# Antibody Fv variants against a rice HPt domain

The target is the HPt domain of pseudo histidine-containing phosphotransfer protein 1 from Oryza sativa subsp. japonica.

Target sequence (residues unprefixed): SPNFVEEVVTLFFKDSGRLMSNIEQALEKYPRDFNRWDTYMQQLKGSCSSIGASRMKNECMSFRDSCGQGNVEGCMRSFQKVKREHAVLRQKLESY

Starting Fv (heavy chain H: and light chain L:, each numbered sequentially): VH: EVQLVQSGAEVKKPGSSVKVSCKASGGTFKYAIISWVRQAPGQGLEWMGGILVIYGRTNYAQKFQGRVTITADESTSTAYMELSSLRSEDTAVYYCARDSVDSGGLTWSWGQGTLVTVSS VL: NFMLTQPHSVSESPGKTVTISCTRSSGDIRSSPVYWYQQRPGSAPTTVIYRNSNRPSGVPDRFSGSIDSSSNSASLTISGLKTEDEADYYCQSLDGSTNVDVFGGGTKLTVL

The predicted pose of the binder on its target:
Amino acid sequence: SPNFVEEVVTLFFKDSGRLMSNIEQALEKYPRDFNRWDTYMQQLKGSCSSIGASRMKNECMSFRDSCGQGNVEGCMRSFQKVKREHAVLRQKLESY
Amino acid sequence: EVQLVQSGAEVKKPGSSVKVSCKASGGTFKYAIISWVRQAPGQGLEWMGGILVIYGRTNYAQKFQGRVTITADESTSTAYMELSSLRSEDTAVYYCARDSVDSGGLTWSWGQGTLVTVSS
Amino acid sequence: NFMLTQPHSVSESPGKTVTISCTRSSGDIRSSPVYWYQQRPGSAPTTVIYRNSNRPSGVPDRFSGSIDSSSNSASLTISGLKTEDEADYYCQSLDGSTNVDVFGGGTKLTVL
């Protein structure tokens, strides 16, 4: 039903917003703690999979690859792309 | 490819300050950590502090806390290290460095160094 | 912060093998990756080993890095020594509790 889809989308943005805030705080407060960064990002990637947000999920995967390499610059670049895809997805789904 | 070019050598009197610049090219400056390391004549490498550019987040070695200020200017891709209340023991070569990816892996890329001489 | 202790100097003949140790004073050597830098006189340091055992592009495979948990140390091993390997060598690791980079005291390698 339309109410079920709306509820699922609302929950996704609530959860993903919290996870993205947690990730950004970790990037600033725990520099070079790639394990901590990766743990949070895995949760966000899972949420993207659950709702089929494939472009956002792909950027989450790029972030995790950079964590595995110890690549600070790659992590930062990918996180900014995650934020952009999240904003694009929100705009698209709210207009629906 | 990341390259770091530092400002030229300086001669300073005790009690004054010095500000060394480090201009980066290659990579994306705002996503980098820029570190500052010094080396007194005949001595080893000593980490002074660093900055995560995107957040302006600095961290300093306790020895230099209160005397060192590290900043970055994204518009010019330039980091700065200012050391105040200079003493003769601050005579050293000052290096900037950053994490970078080259064709074989992750490395620190180092600037060429800036000699700061503190003498009366 | 912990300290990283290196021998002050080592020497060996061309073609032989040398190992430079880097012993961590407190906390586990495995808690942060270890880096190794080569510095020739008058030059900036360059990386020869990153994240314990990996070589950057252009570094000969006669350079290798290892970790020994039992002695709480890292080692840089250079086989087939060449006169061009004569330099100062520094280990470096992160103190994650304070987010401070720690350098070893440096080792002067002489190739006789």
């Amino acid at each position: 039903s339309p109410n079920f889809v709306e509820e699922v989308v609302t929950l996704f943005f609530k959860d993903s917003g919290r996870l993205m805030s947690n990730i950004e705080q970790a990037l600033e407060k725990y520099p070079r703690d790639f394990n901590r960064w990766d743990t949070y990002m895995q949760q966000l990637k899972g949420s993207c999979s659950s709702i089929g947000a494939s472009r956002m999920k792909n950027e989450c995967m790029s972030f995790r690859d950079s964590c595995g390499q110890g690549n600070v610059e790659g992590c930062m670049r990918s996180f900014q792309k995650v934020k952009r895809e999240h904003a694009v997805l929100r705009q698209k789904l709210e207009s629906y | 490819e990341v390259q770091l070019v530092q400002s030229g050598a300086e001669v300073k009197k005790p009690g004054s300050s010095v500000k060394v610049s480090c201009k980066a090219s290659g990579g994306t400056f705002k996503y980098a950590i820029i570190s500052w390391v010094r080396q007194a004549p005949g001595q080893g490498l000593e980490w002074m502090g660093g900055i995560l550019v995107i957040y302006g987040r600095t961290n300093y070695a306790q020895k230099f806390q209160g005397r060192v200020t590290i900043t970055a200017d994204e518009s010019t891709s330039t980091a700065y290290m200012e050391l105040s209340s200079l003493r003769s023991e601050d005579t050293a070569v000052y290096y900037c460095a950053r994490d970078s990816v080259d064709s074989g892996g992750l490395t620190w890329s180092w600037g060429q160094g800036t000699l700061v001489t503190v003498s009366s | 912060n912990f300290m990283l202790t290196q021998p002050h100097s080592v020497s060996e003949s061309p073609g032989k093998t040398v190992t430079i140790s880097c012993t961590r004073s407190s906390g586990d050597i495995r808690s942060s990756p270890v880096y190794w830098y080569q510095q020739r006189p008058g030059s900036a340091p360059t990386t020869v080993i990153y994240r314990n055992s990996n070589r950057p592009s252009g570094v000969p495979d006669r350079f290798s890095g290892s970790i020994d948990s039992s002695s709480n140390s890292a080692s840089l091993t250079i086989s087939g020594l060449k006169t061009e390997d004569e330099a100062d060598y520094y280990c470096q690791s992160l103190d994650g509790s304070t987010n401070v980079d720690v350098f070893g005291g440096g080792t002067k390698l002489t190739v006789l």

Every structure and binding outcome described here is a computational prediction, not a measurement.

## Design 1

Proline goes in place of H:Val101, which grazes Asn71. Binding probably drops, per model, and the start is retained. The proline rests against Asn71, while H:Thr28 loses its hydrogen bond to Arg77, perhaps because a stiffer CDR-H3 shifts the fit.

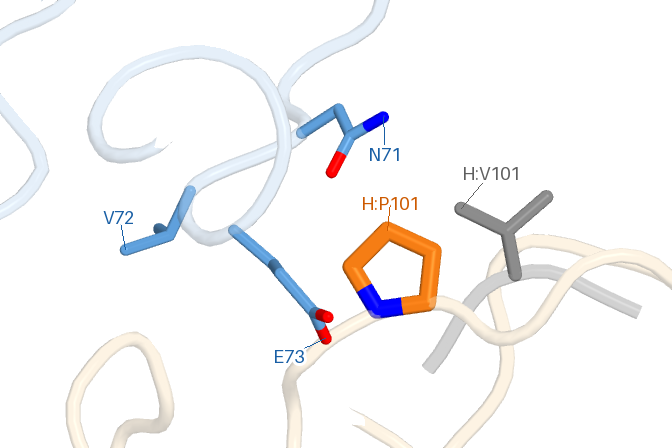
Proline (orange) in place of H:Val101 (gray), with target Asn71, Val72 and Glu73 (blue). Each close-up shows one of several predicted models, with close polar atoms joined by dashes; the text follows the consensus of the predictions, so the two can differ.

## Design 2

Serine goes in place of L:Arg51, a CDR-L2 residue brushing Gln69 and Gly70. With this swap, predicted affinity falls. Serine hydrogen-bonds to the Gln69 backbone and salt bridges form elsewhere, so the contacts do not explain the loss.

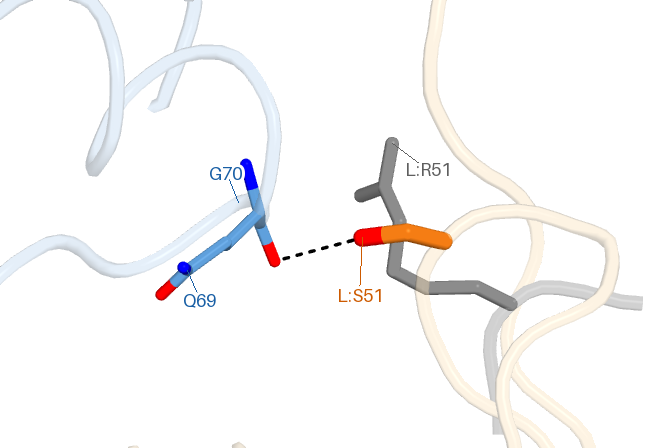
Serine in place of L:Arg51, with Gln69 and Gly70.

## Design 3

Tyrosine goes in place of H:Leu106, which lies against Gln69, Gly70 and Asn71. Computed binding afterward is about the same. The ring contacts only Gly70 and Asn71, suggesting that extra bulk in CDR-H3 gains little against this target loop.

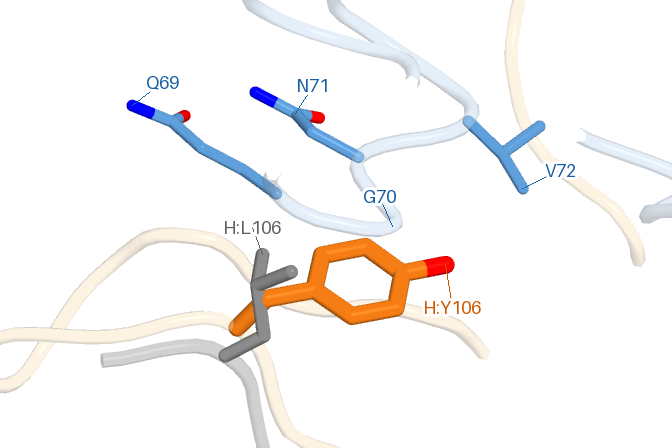
Tyrosine in place of H:Leu106, with Gln69, Gly70 and Asn71.

## Design 4

This design has leucine in place of H:Ile33, which contacts Arg32 and Val72; glutamine in place of H:Thr107, which has no stable contact; and aspartate in place of L:Asn99, which meets Pro31. Under these swaps, modelled binding is essentially unaffected. Leucine keeps both contacts and glutamine adds none. Aspartate forms a salt bridge with Arg32, possibly offset by loss of the bond between H:Thr28 and Arg77.

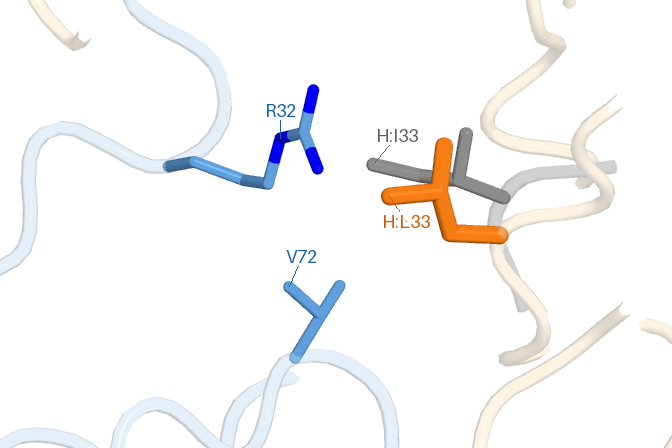
Leucine in place of H:Ile33, with Arg32 and Val72.

## Design 5

Proline goes in place of H:Leu106, the CDR-H3 contact to Gln69, Gly70 and Asn71. The predicted verdict is an improved binder, now the best design so far. Proline touches only Gly70, so the benefit may come from restraining the loop's shape.

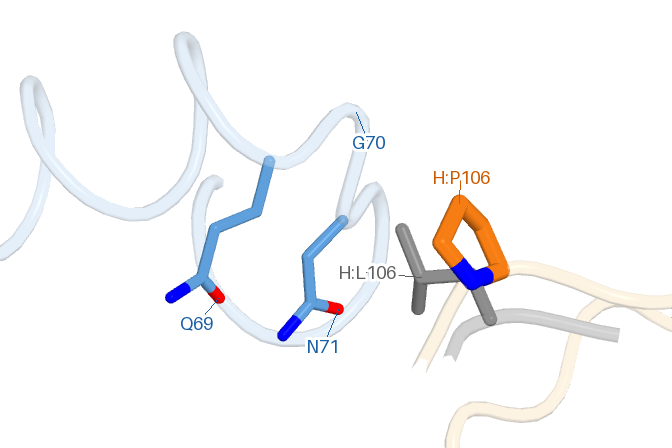
Proline in place of H:Leu106, with Gln69, Gly70 and Asn71.

## Design 6

Threonine goes in place of H:Ile54, a CDR-H2 residue beside Gln80. Binding drops, per model. Threonine meets Met76, but H:Leu52 leaves that residue, and H:Tyr55 leaves Leu27 and Glu28. A smaller, more polar side chain may unsettle hydrophobic packing against these helices.

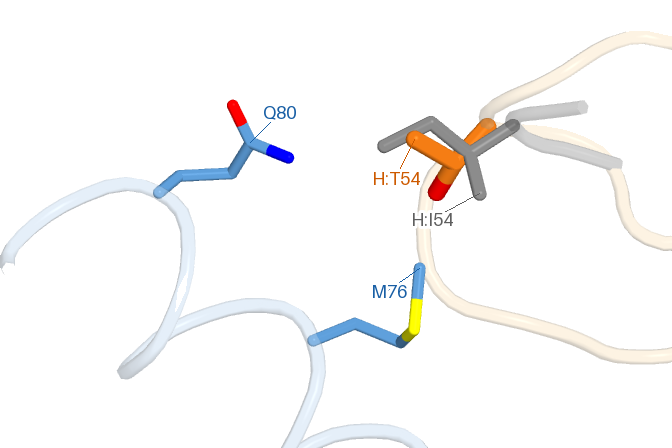
Threonine in place of H:Ile54, with Met76 and Gln80.

## Design 7

Tyrosine goes in place of L:Leu94, which leans on Arg32 from CDR-L3. With this swap, predicted affinity rises slightly, and it joins H:Pro106 in the best design so far. Tyrosine keeps the Arg32 contact and adds a hydrogen bond to the Pro31 backbone, plausibly using a polar group that the target loop leaves exposed.

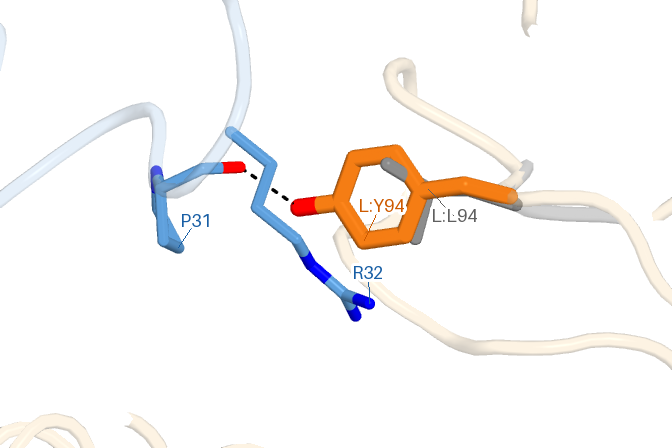
Tyrosine in place of L:Leu94, with Pro31 and Arg32.

## Design 8

This design has leucine in place of H:Ile33, which contacts Arg32 and Val72; proline in place of H:Val101, which grazes Asn71; and isoleucine in place of L:Gly96, which has no lasting contact. Computed binding afterward is about the same. Isoleucine reaches Asp33, leucine loses Val72 and proline skims Glu73, so gains and losses may cancel.

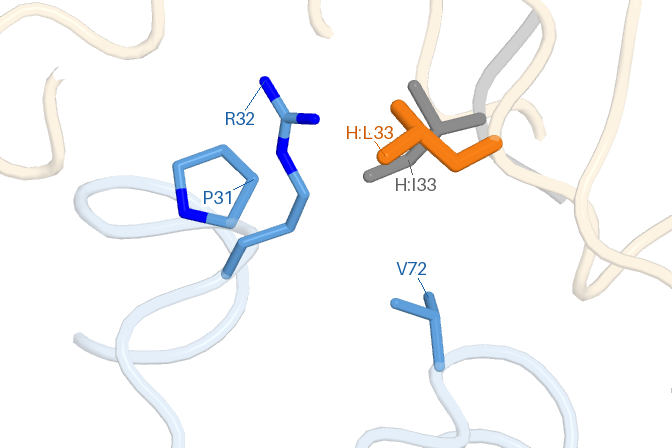
Leucine in place of H:Ile33, with Pro31, Arg32 and Val72.

## Design 9

Lysine goes in place of L:Asn99, which touches Pro31 and hydrogen-bonds to the Lys29 backbone. Under this swap, modelled binding is worse. Lysine keeps the hydrogen bond but loses Pro31, and its positive charge may suit a stretch bearing Lys29 and Arg32 poorly.

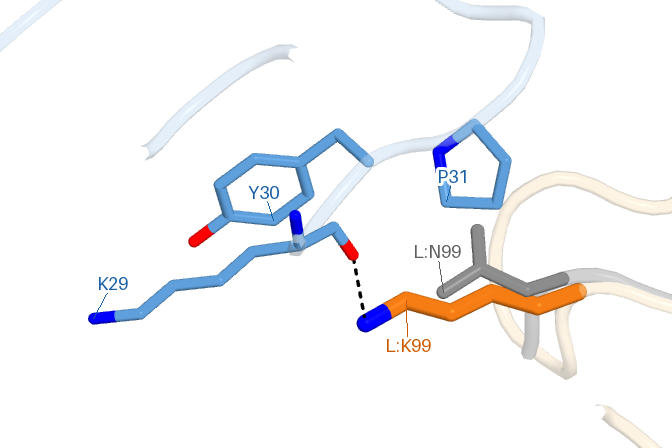
Lysine in place of L:Asn99, with Lys29, Tyr30 and Pro31.

## Design 10

Leucine goes in place of H:Asp99, a CDR-H3 residue just reaching Val72. The predicted verdict is an impaired binder. Leucine only brushes Arg32, Val72 and Glu73, while H:Thr28 loses its hydrogen bonds to Glu73 and Arg77, perhaps with too little new packing to compensate.

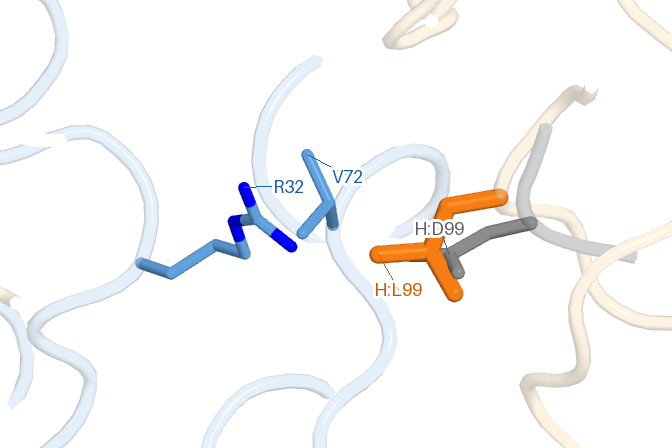
Leucine in place of H:Asp99, with Arg32 and Val72.

## Design 11

This design has tryptophan in place of H:Ile33, which contacts Arg32 and Val72; methionine in place of H:Asn59, which grazes Pro31; and threonine in place of L:Arg51, which rests on Gln69. Binding drops, per model. Tryptophan and methionine both settle on Pro31, and threonine hydrogen-bonds to the Gln69 backbone. L:Asn99 loses Pro31 and H:Pro106 loses Gly70, suggesting crowding, though no single swap can be blamed.

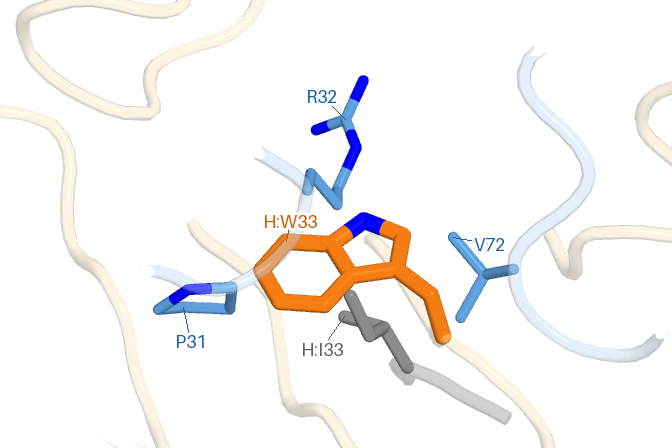
Tryptophan in place of H:Ile33, with Pro31, Arg32 and Val72.

## Design 12

Lysine goes in place of H:Ile54, here in light contact with Met76 and Gln80. With this swap, predicted affinity falls sharply. The complex cannot be modelled reliably, leaving the new contacts unknown. Together with the threonine result, this suggests that the position favors a nonpolar side chain.

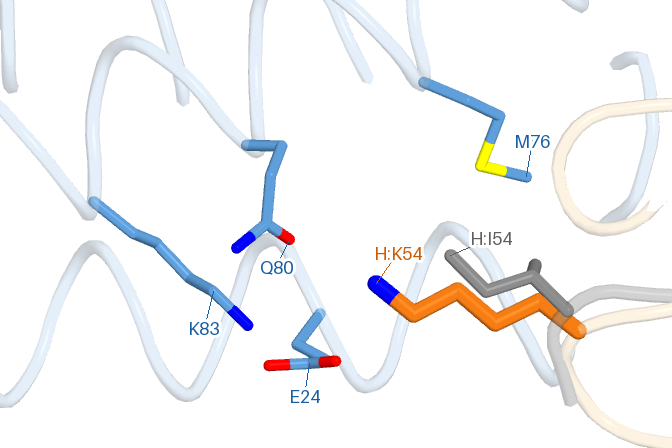
Lysine in place of H:Ile54, with Glu24, Met76, Gln80 and Lys83.

## Design 13

This design has serine in place of H:Thr28, which hydrogen-bonds to Glu73 and Arg77; valine in place of L:Tyr94, which engages Pro31 and Arg32; and aspartate in place of L:Asn99, which engages Lys29 and Pro31. Computed binding afterward is weaker. Aspartate pairs with Arg32, but hydrogen bonds to Arg77, Pro31 and Lys29 disappear, which together may outweigh that salt bridge.

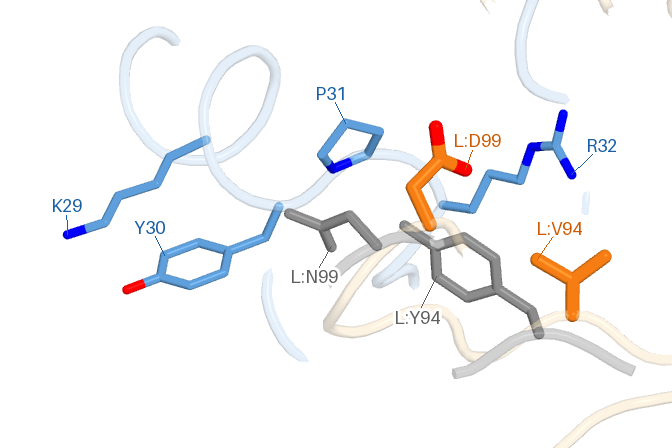
Aspartate in place of L:Asn99 and valine in place of L:Tyr94, with Lys29, Pro31 and Arg32.

## Design 14

Tyrosine goes in place of L:Asn99, the CDR-L3 contact to Pro31 and the Lys29 backbone. Under this swap, modelled binding is essentially unaffected. Tyrosine keeps Pro31 and gives up the hydrogen bond. Lysine does the reverse and fares worse, suggesting that the packing matters more.

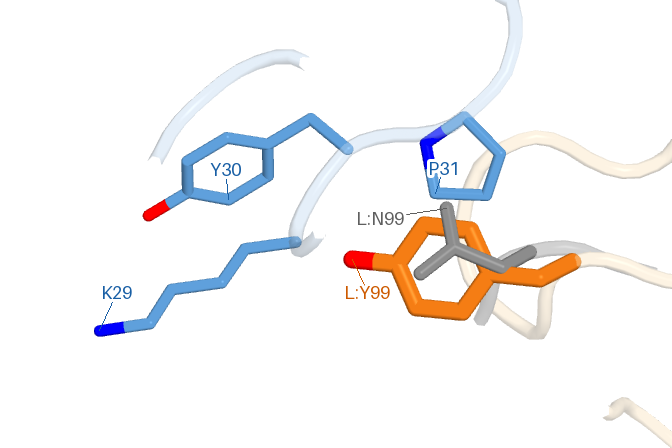
Tyrosine in place of L:Asn99, with Lys29, Tyr30 and Pro31.

## Design 15

Glutamate goes in place of H:Tyr31, a CDR-H1 residue spanning Glu73, Met76, Arg77 and Gln80. The predicted verdict is a severely impaired binder, with no dependable bound structure. Removing a broad ring from this helix face and placing negative charge near Glu73 may both contribute in this background.

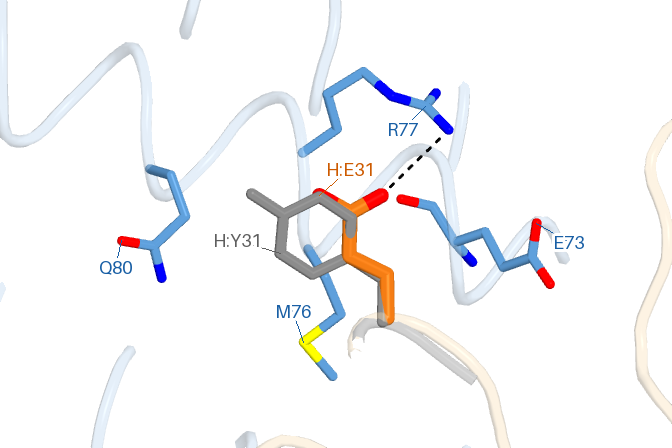
Glutamate in place of H:Tyr31, with Glu73, Met76, Arg77 and Gln80.

## Design 16

This design has leucine in place of H:Ile33, which contacts Arg32 and Val72; leucine in place of H:Asp99, which grazes Val72; and isoleucine in place of L:Gly96, which has no lasting contact. Binding rises, per model, and all three enter the best design so far. H:Leu33 keeps both contacts, H:Leu99 skims Gly70, Val72 and Glu73, and L:Ile96 meets Asp33. H:Ile54 settles on Met76 and H:Val101 on Asn71, so added packing may outweigh the hydrogen bonds that H:Thr28 again loses. The benefit appears to depend on the combination, since H:Leu99 alone is unfavorable and the other two bring no gain alongside H:Pro101.

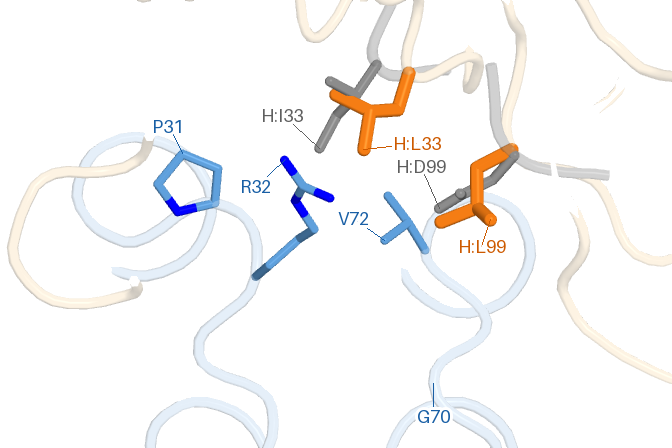
Leucine in place of both H:Ile33 and H:Asp99, with Pro31, Arg32, Gly70 and Val72.

## Design 17

This design has glutamate in place of H:Tyr31, which spans Glu73, Met76, Arg77 and Gln80; histidine in place of H:Arg57, which touches Glu28 and hydrogen-bonds to its backbone; and phenylalanine in place of L:Asn99, which meets Pro31. With these swaps, predicted affinity holds about steady, and none is kept. Histidine still touches Glu28, and phenylalanine Pro31. Glutamate lies near the like-charged Glu73 but forms a salt bridge with Arg77. The contrast with design 15 suggests that its cost depends on the surrounding sequence.

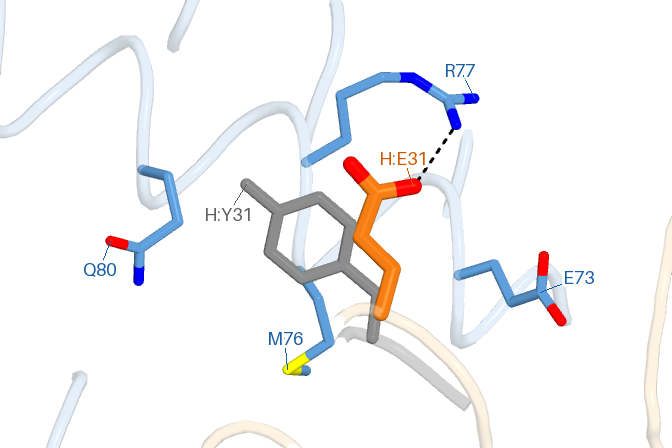
Glutamate in place of H:Tyr31, with Glu73, Met76, Arg77 and Gln80.

## Overall result and target preferences

Design 16 is the best overall and is predicted to bind far better than the start, through a confidently modelled interface. It carries H:Leu33, H:Leu99, H:Pro106, L:Tyr94 and L:Ile96.

Final sequence: VH: EVQLVQSGAEVKKPGSSVKVSCKASGGTFKYALISWVRQAPGQGLEWMGGILVIYGRTNYAQKFQGRVTITADESTSTAYMELSSLRSEDTAVYYCARLSVDSGGPTWSWGQGTLVTVSS VL: NFMLTQPHSVSESPGKTVTISCTRSSGDIRSSPVYWYQQRPGSAPTTVIYRNSNRPSGVPDRFSGSIDSSSNSASLTISGLKTEDEADYYCQSYDISTNVDVFGGGTKLTVL

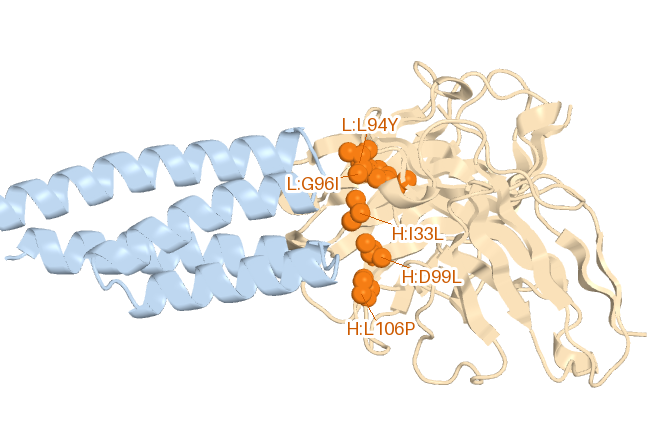
The final complex, with the target pale blue, the binder pale orange and side chains that differ from the start as orange spheres.

Against the helix bearing Met76 and Gln80, the predictions favor aromatic H:Tyr31 and nonpolar H:Ile54, with H:Leu52 alongside. H:Tyr55 hydrogen-bonds to Glu24, and salt bridges join H:Arg98 to Glu73 and L:Asp101 to Arg32, although no swap tests these three residues or H:Leu52.

Against the target's loops, they favor rigid H:Pro106 at Gly70, a hydrogen-bonding ring such as L:Tyr94 at Arg32, and a residue at L:99 that keeps touching Pro31. The aliphatic H:Leu33, H:Leu99 and L:Ile96 are favored as a set.

They disfavor threonine or lysine at H:54, lysine at L:99, serine at L:51 and probably proline at H:101, as well as glutamate at H:31 or leucine at H:99 introduced alone.